Interviewer: The target is an RNA polymerase alpha subunit C-terminal domain-containing protein from a Candidatus Bathyarchaeota archaeon, possibly just one domain of it: MERFLPVLSMIQIRLREILTRNEGYMSSWDLMKIRGVGEDLIRLAHEAYPQLSLVEHKILFQSLREAGLGIRFRAIKIQDGMLKEEDKIYFRSVHEALEEICEKIETGEYYRALLDIAEKKKHKPSK

The starting binder is a nanobody: QVQLQESGGGLVQAGGSLRLSCTTSGFTFSSYRTSWFRQAPGEEREFVGAIGRRGDLIDYADSVKGRFTISRDNAKNTFYLQMNSLKTEDTAVYYCAAMRFNLALGSTIISYWGQGTQVTVSS

Where do they meet?

Designer: On a mostly helical surface. Numbering each chain sequentially, without an antibody scheme, the target's Glu96, Glu99, Glu100 and Glu103 form an acidic strip facing the binder's Arg33 in CDR1, Arg53 and Arg54 in CDR2, and Arg100 in CDR3. Nearby, binder Phe101 rests on the target's Tyr90, Ser93, Val94 and Ala97. All structures and effects here come from comparing predicted interfaces, and none is measured.

Interviewer: What does R33S/R53S do?

Designer: That mutant scores far below the starting sequence. Binder Arg33 forms a salt bridge with target Glu96, while Arg53 pairs with target Glu99 and Glu103. Serine is short and neutral, so losing those pairs is a likely cause. The mutant has no reliable pose, and the two changes can't be separated.

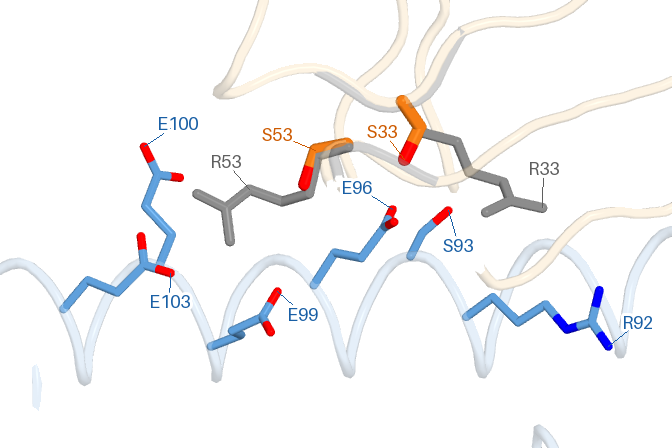
R33S/R53S laid onto the parent pose near target Arg92, Glu96, Glu99 and Glu103, with old side chains gray, new ones orange and target residues blue. Throughout, dashed lines are the polar contacts of just the one model drawn; only those that persist from model to model count as bonds in the text.

Interviewer: What about R53K/F101W?

Designer: The predicted effect is strongly negative, and the binder's placement becomes uncertain. Lysine keeps the charge at binder position 53 but lacks arginine's broad hydrogen-bonding group. Tryptophan at 101 may be too bulky for the patch around target Val94 and Ala97. Either could be responsible.

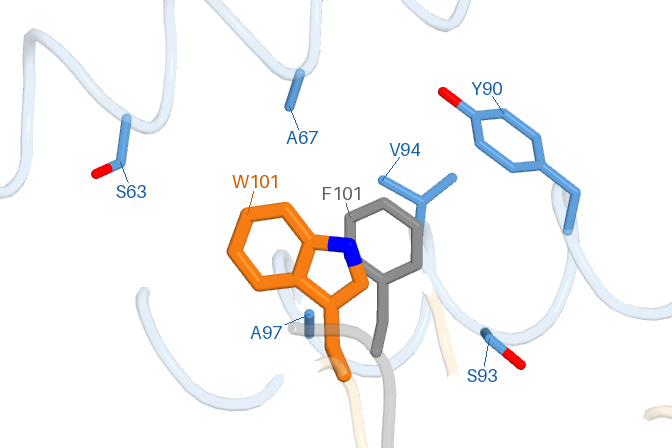
F101W overlaid on the parent pose beside target Tyr90, Ser93, Val94 and Ala97.

Interviewer: And D59F/F101K?

Designer: It is expected to reduce affinity sharply. Binder Asp59, in CDR2, gives up the charge that pairs with target Arg92, and Lys101 brings a charge to a largely nonpolar patch. Both seem unfavorable, though there is no dependable structure to check this against.

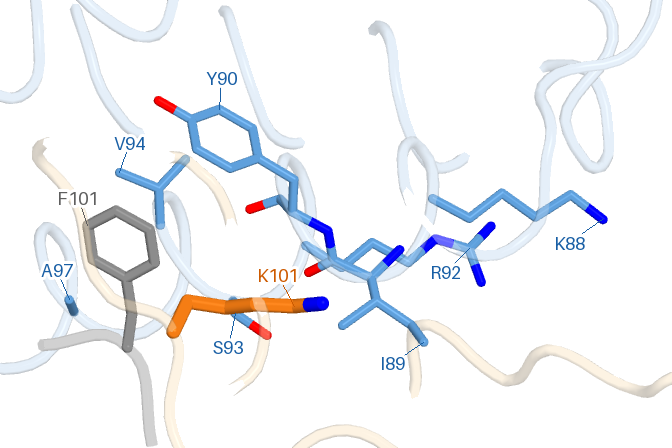
F101K placed on the parent pose, with target Tyr90, Arg92, Ser93, Val94 and Ala97.

Interviewer: How does F101Y/S111Y fare?

Designer: It scores above the start and becomes the parent sequence. Binder Tyr101 keeps the phenylalanine's contacts and also reaches target Ala67. Position 111, further along CDR3, makes no consistent target contact as either serine or tyrosine. The added packing is a plausible explanation, but neither change is tested alone.

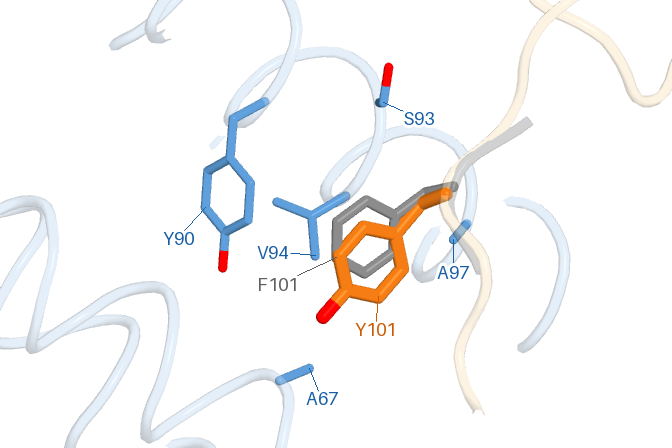
F101Y among target Ala67, Tyr90, Ser93, Val94 and Ala97.

Interviewer: What happens with R54N/L103S?

Designer: This mutant scores far below the parent sequence. Binder Arg54 forms salt bridges with target Glu99 and Glu103, and Leu103 in CDR3 lies against target Ser63 and Ile101. Asparagine removes the charge and serine most of the nonpolar surface, which may be why no convincing complex emerges.

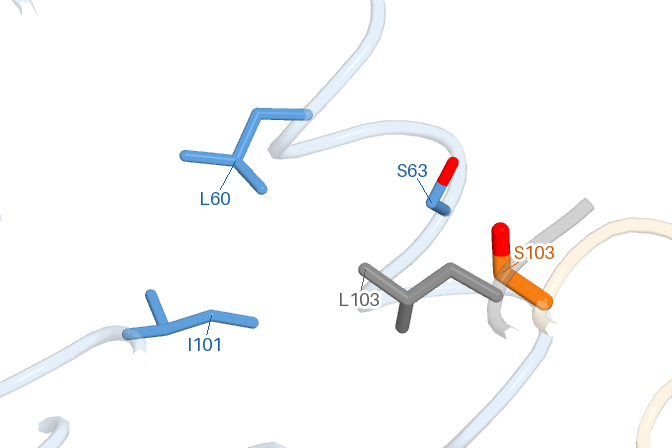
L103S superimposed on the parent pose near target Leu60, Ser63 and Ile101.

Interviewer: And R54K by itself?

Designer: The predicted effect is positive, so Lys54 is carried forward. Like the arginine, it rests against target Glu99 and forms salt bridges with Glu99 and Glu103. The gain belongs to this one change, although the unchanged contacts don't explain it.

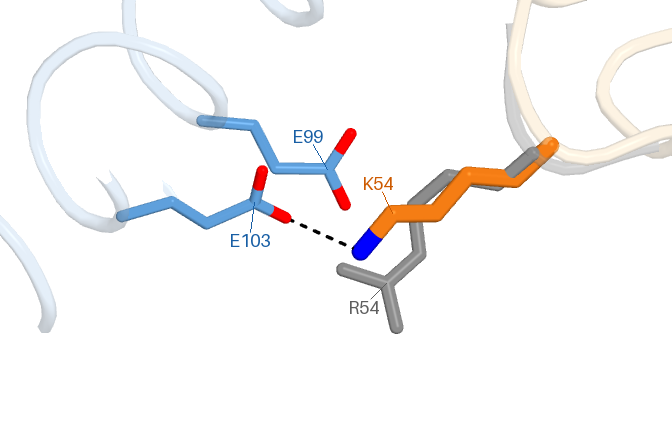
R54K beside target Glu99 and Glu103.

Interviewer: What does G52N/R53K give?

Designer: A large drop in predicted affinity, with no settled pose. Binder Gly52, in CDR2, only grazes target Glu96, and a side chain there might crowd the interface or bend the loop. Lys53 may also fail to reproduce arginine's reach across the target's glutamates.

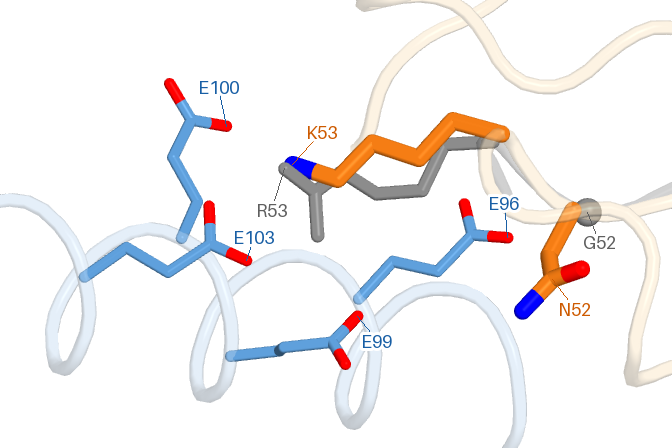
G52N/R53K with target Glu96, Glu99, Glu100 and Glu103.

Interviewer: How about R53K/R100E?

Designer: It scores far below the parent sequence and can't be placed reliably. Binder Arg100 pairs with target Glu100, though it also sits near the positive target Lys104. Reversing its charge probably turns that salt bridge into repulsion. Every mutant containing R53K fares badly, which casts suspicion on lysine there, but each carries a second change.

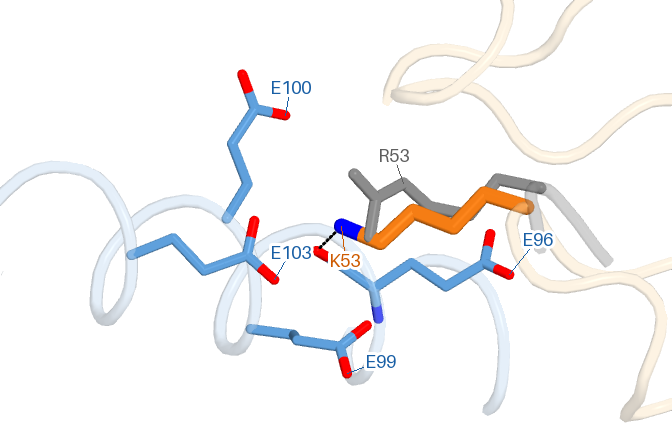
R53K facing target Glu96, Glu99, Glu100 and Glu103.

Interviewer: What is the effect of R33K/D59N?

Designer: The pair is expected to reduce affinity greatly. In the parent sequence, binder Arg33 pairs with target Glu96 while lying against target Arg92, whose like charge may be offset by binder Asp59. Lysine alters the shape and asparagine removes the compensating charge, so these conservative changes might unravel a small network. Without a trustworthy pose, that remains an inference.

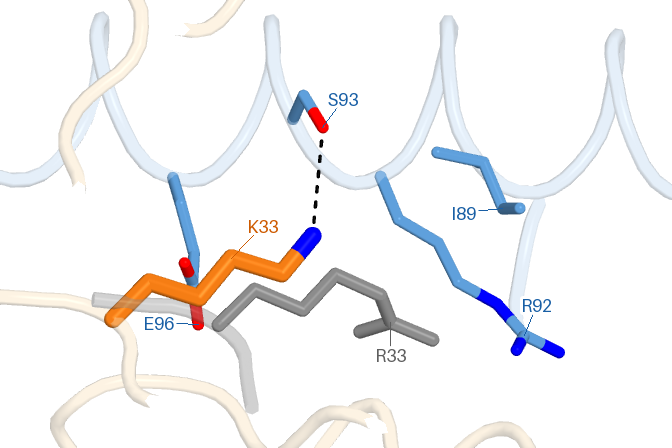
R33K near target Ile89, Arg92, Ser93 and Glu96.

Interviewer: And K54A/R100G?

Designer: The predicted effect is strongly negative, and the docking is uncertain. The binder loses the side chains that pair with target Glu99 and Glu103 from position 54 and with target Glu100 from position 100. Less attraction to the acidic strip is the likely reason, and glycine may also loosen CDR3.

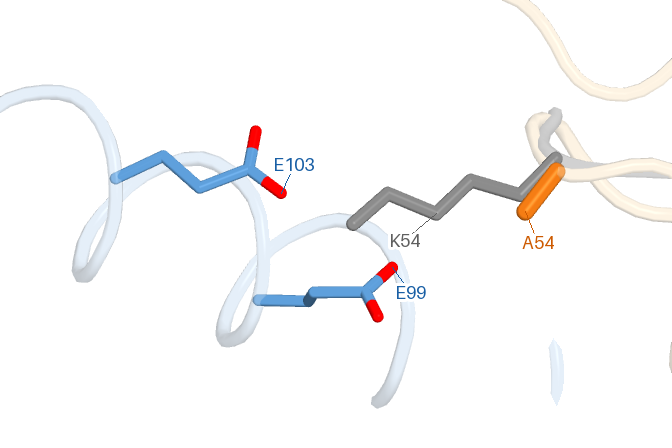
K54A laid onto the parent pose beside target Glu99 and Glu103.

Interviewer: What does S31R do?

Designer: It scores below the parent sequence. Binder Ser31, in CDR1, hydrogen-bonds to target Glu100. Arginine packs against that residue and forms salt bridges with it and target Glu109, while binder Arg33 gains packing against target Glu96. However, the new charge lands close to target Lys104. That repulsion, or the cost of ordering a long side chain, may outweigh the added salt bridges.

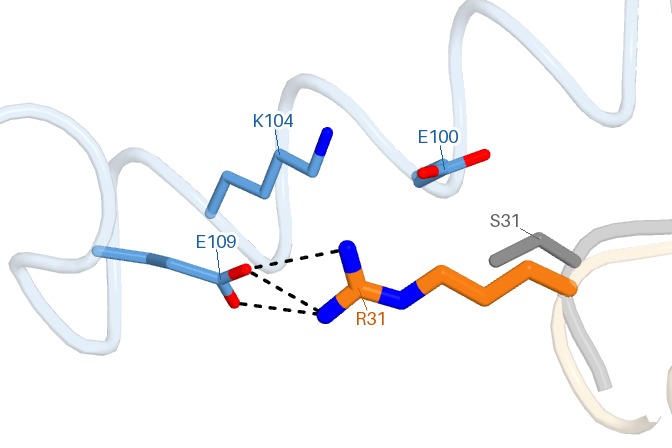
S31R with target Glu100, Lys104 and Glu109.

Interviewer: How does S31Y/Y101L compare?

Designer: It is expected to enhance affinity greatly, and both changes enter the parent sequence. Binder Tyr31 trades serine's hydrogen bond for packing against target Glu100 and Lys104, where a neutral ring can plausibly cover both side chains without repelling either. Binder Leu101 gives up target Ala67 but keeps Tyr90, Ser93, Val94 and Ala97.

Other contacts move too. Binder Met99 now meets target Ile89, and binder Asn102 gains a backbone hydrogen bond with target Ser63. Meanwhile, binder Leu103 stops packing against target Ser63 and Ile101, binder Leu57 leaves target Glu96, and binder Asp56 approaches the like-charged target Glu99. Neither change can take the credit alone.

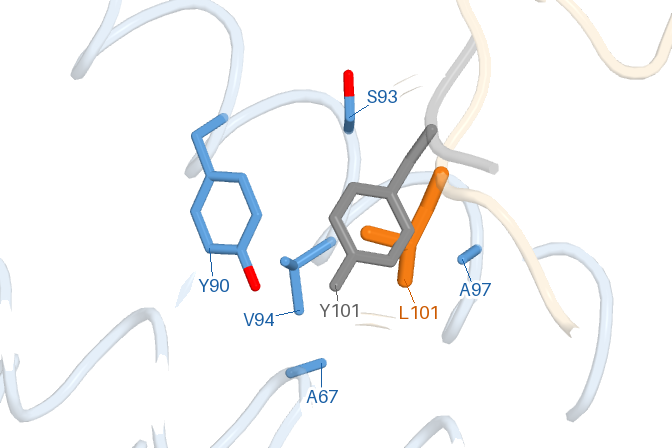
Y101L among target Ala67, Tyr90, Ser93, Val94 and Ala97.

Interviewer: What about L101I/S107N?

Designer: That mutant scores far below the new parent sequence. Binder Ile101 loses target Ala97, perhaps because it branches closer to the backbone than leucine. In CDR3, Ser107 only brushes target Glu66 and Tyr90, whereas Asn107 presses against target Ala67. Binder Leu103 swaps target Leu60 for Ala97, and the backbone bond between binder Asn102 and target Ser63 disappears. Together, the changes seem to seat the loop less well.

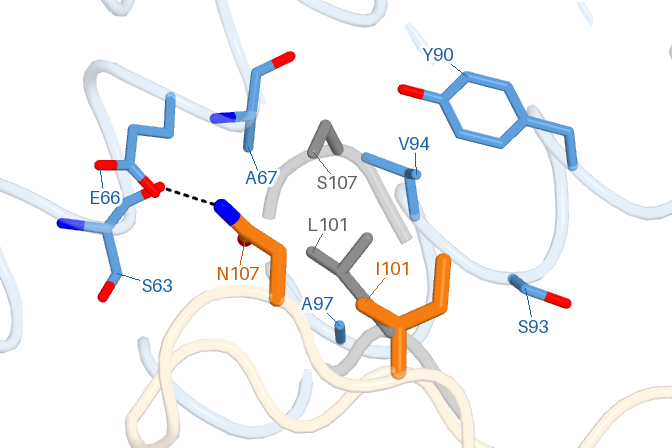
L101I/S107N with target Ser63, Glu66, Ala67, Tyr90 and Ala97.

Interviewer: And D59T/L103D?

Designer: The predicted effect is strongly negative, leaving no well-defined complex. Threonine can't preserve the salt bridge from binder Asp59 to target Arg92. Binder Leu103 lies against target Leu60 and makes a backbone hydrogen bond with Ser63, so aspartate would put a charge beside a nonpolar side chain. Either change could account for the loss.

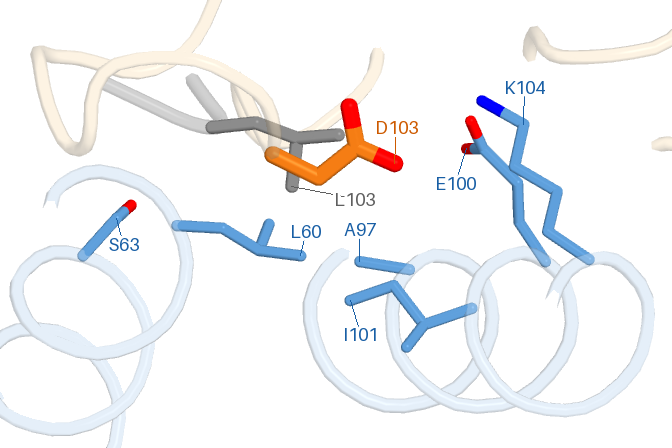
L103D overlaid on the parent pose near target Leu60, Ser63, Glu100 and Ile101.

Interviewer: What does L101F/I109F do?

Designer: It is expected to reduce affinity substantially. Binder Ile109, in CDR3, touches target Tyr90, and Phe109 extends that contact to Ile89 and Ser93. But the pose shifts, and binder Phe101 misses target Ala97. Although binder Leu103 gains target Ile101, binder Arg53 loses its packing against target Glu100, and binder Asn102 its bond with target Ser63. Phe101 does reach Ala97 in the starting design, so the difficulty may lie in fitting both rings into this version of the loop.

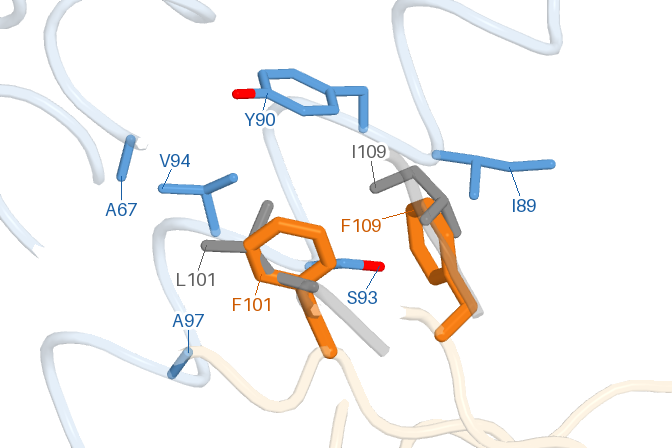
L101F/I109F beside target Ile89, Tyr90, Ser93, Val94 and Ala97.

Interviewer: Which sequence ranks highest overall?

Designer: The one carrying S31Y/R54K/F101L/S111Y relative to the start. It scores far above the starting design, and its interface is predicted with confidence: QVQLQESGGGLVQAGGSLRLSCTTSGFTFSYYRTSWFRQAPGEEREFVGAIGRKGDLIDYADSVKGRFTISRDNAKNTFYLQMNSLKTEDTAVYYCAAMRLNLALGSTIIYYWGQGTQVTVSS

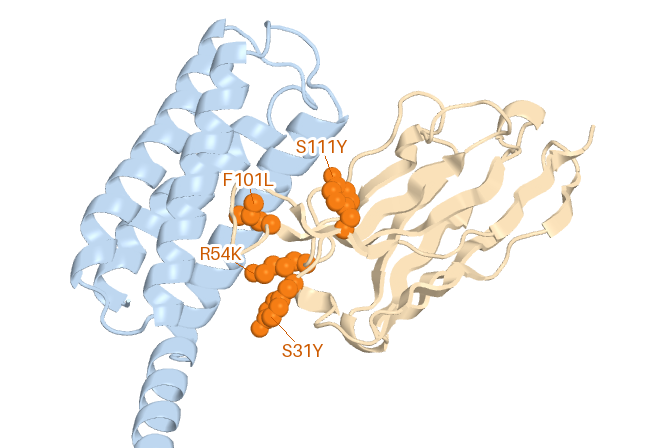
The whole final complex, with the target pale blue, the binder pale orange and side chains that differ from the start as orange spheres.

Interviewer: So what does this target want from a binder?

Designer: The predictions favor positive side chains facing the target's Glu96, Glu99, Glu100 and Glu103: arginine at binder positions 33, 53 and 100, and lysine at 54. They also favor keeping binder Asp59 opposite target Arg92. At binder position 31, near both target Glu100 and Lys104, the best design has a neutral aromatic ring.

In CDR3, they favor medium-sized nonpolar side chains, with Leu101 on the target's Tyr90, Ser93, Val94 and Ala97, Leu103 on target Leu60, and Ile109 on target Tyr90. That loop also makes backbone hydrogen bonds with target Ser63, Glu66 and Tyr90.

They disfavor removing or reversing the paired charges, adding arginine at binder position 31, putting charge at 101 or small polar residues at 103, and changes that unseat CDR3. Most of these preferences rest on paired changes, so the overall pattern is better supported than any single residue's share in it.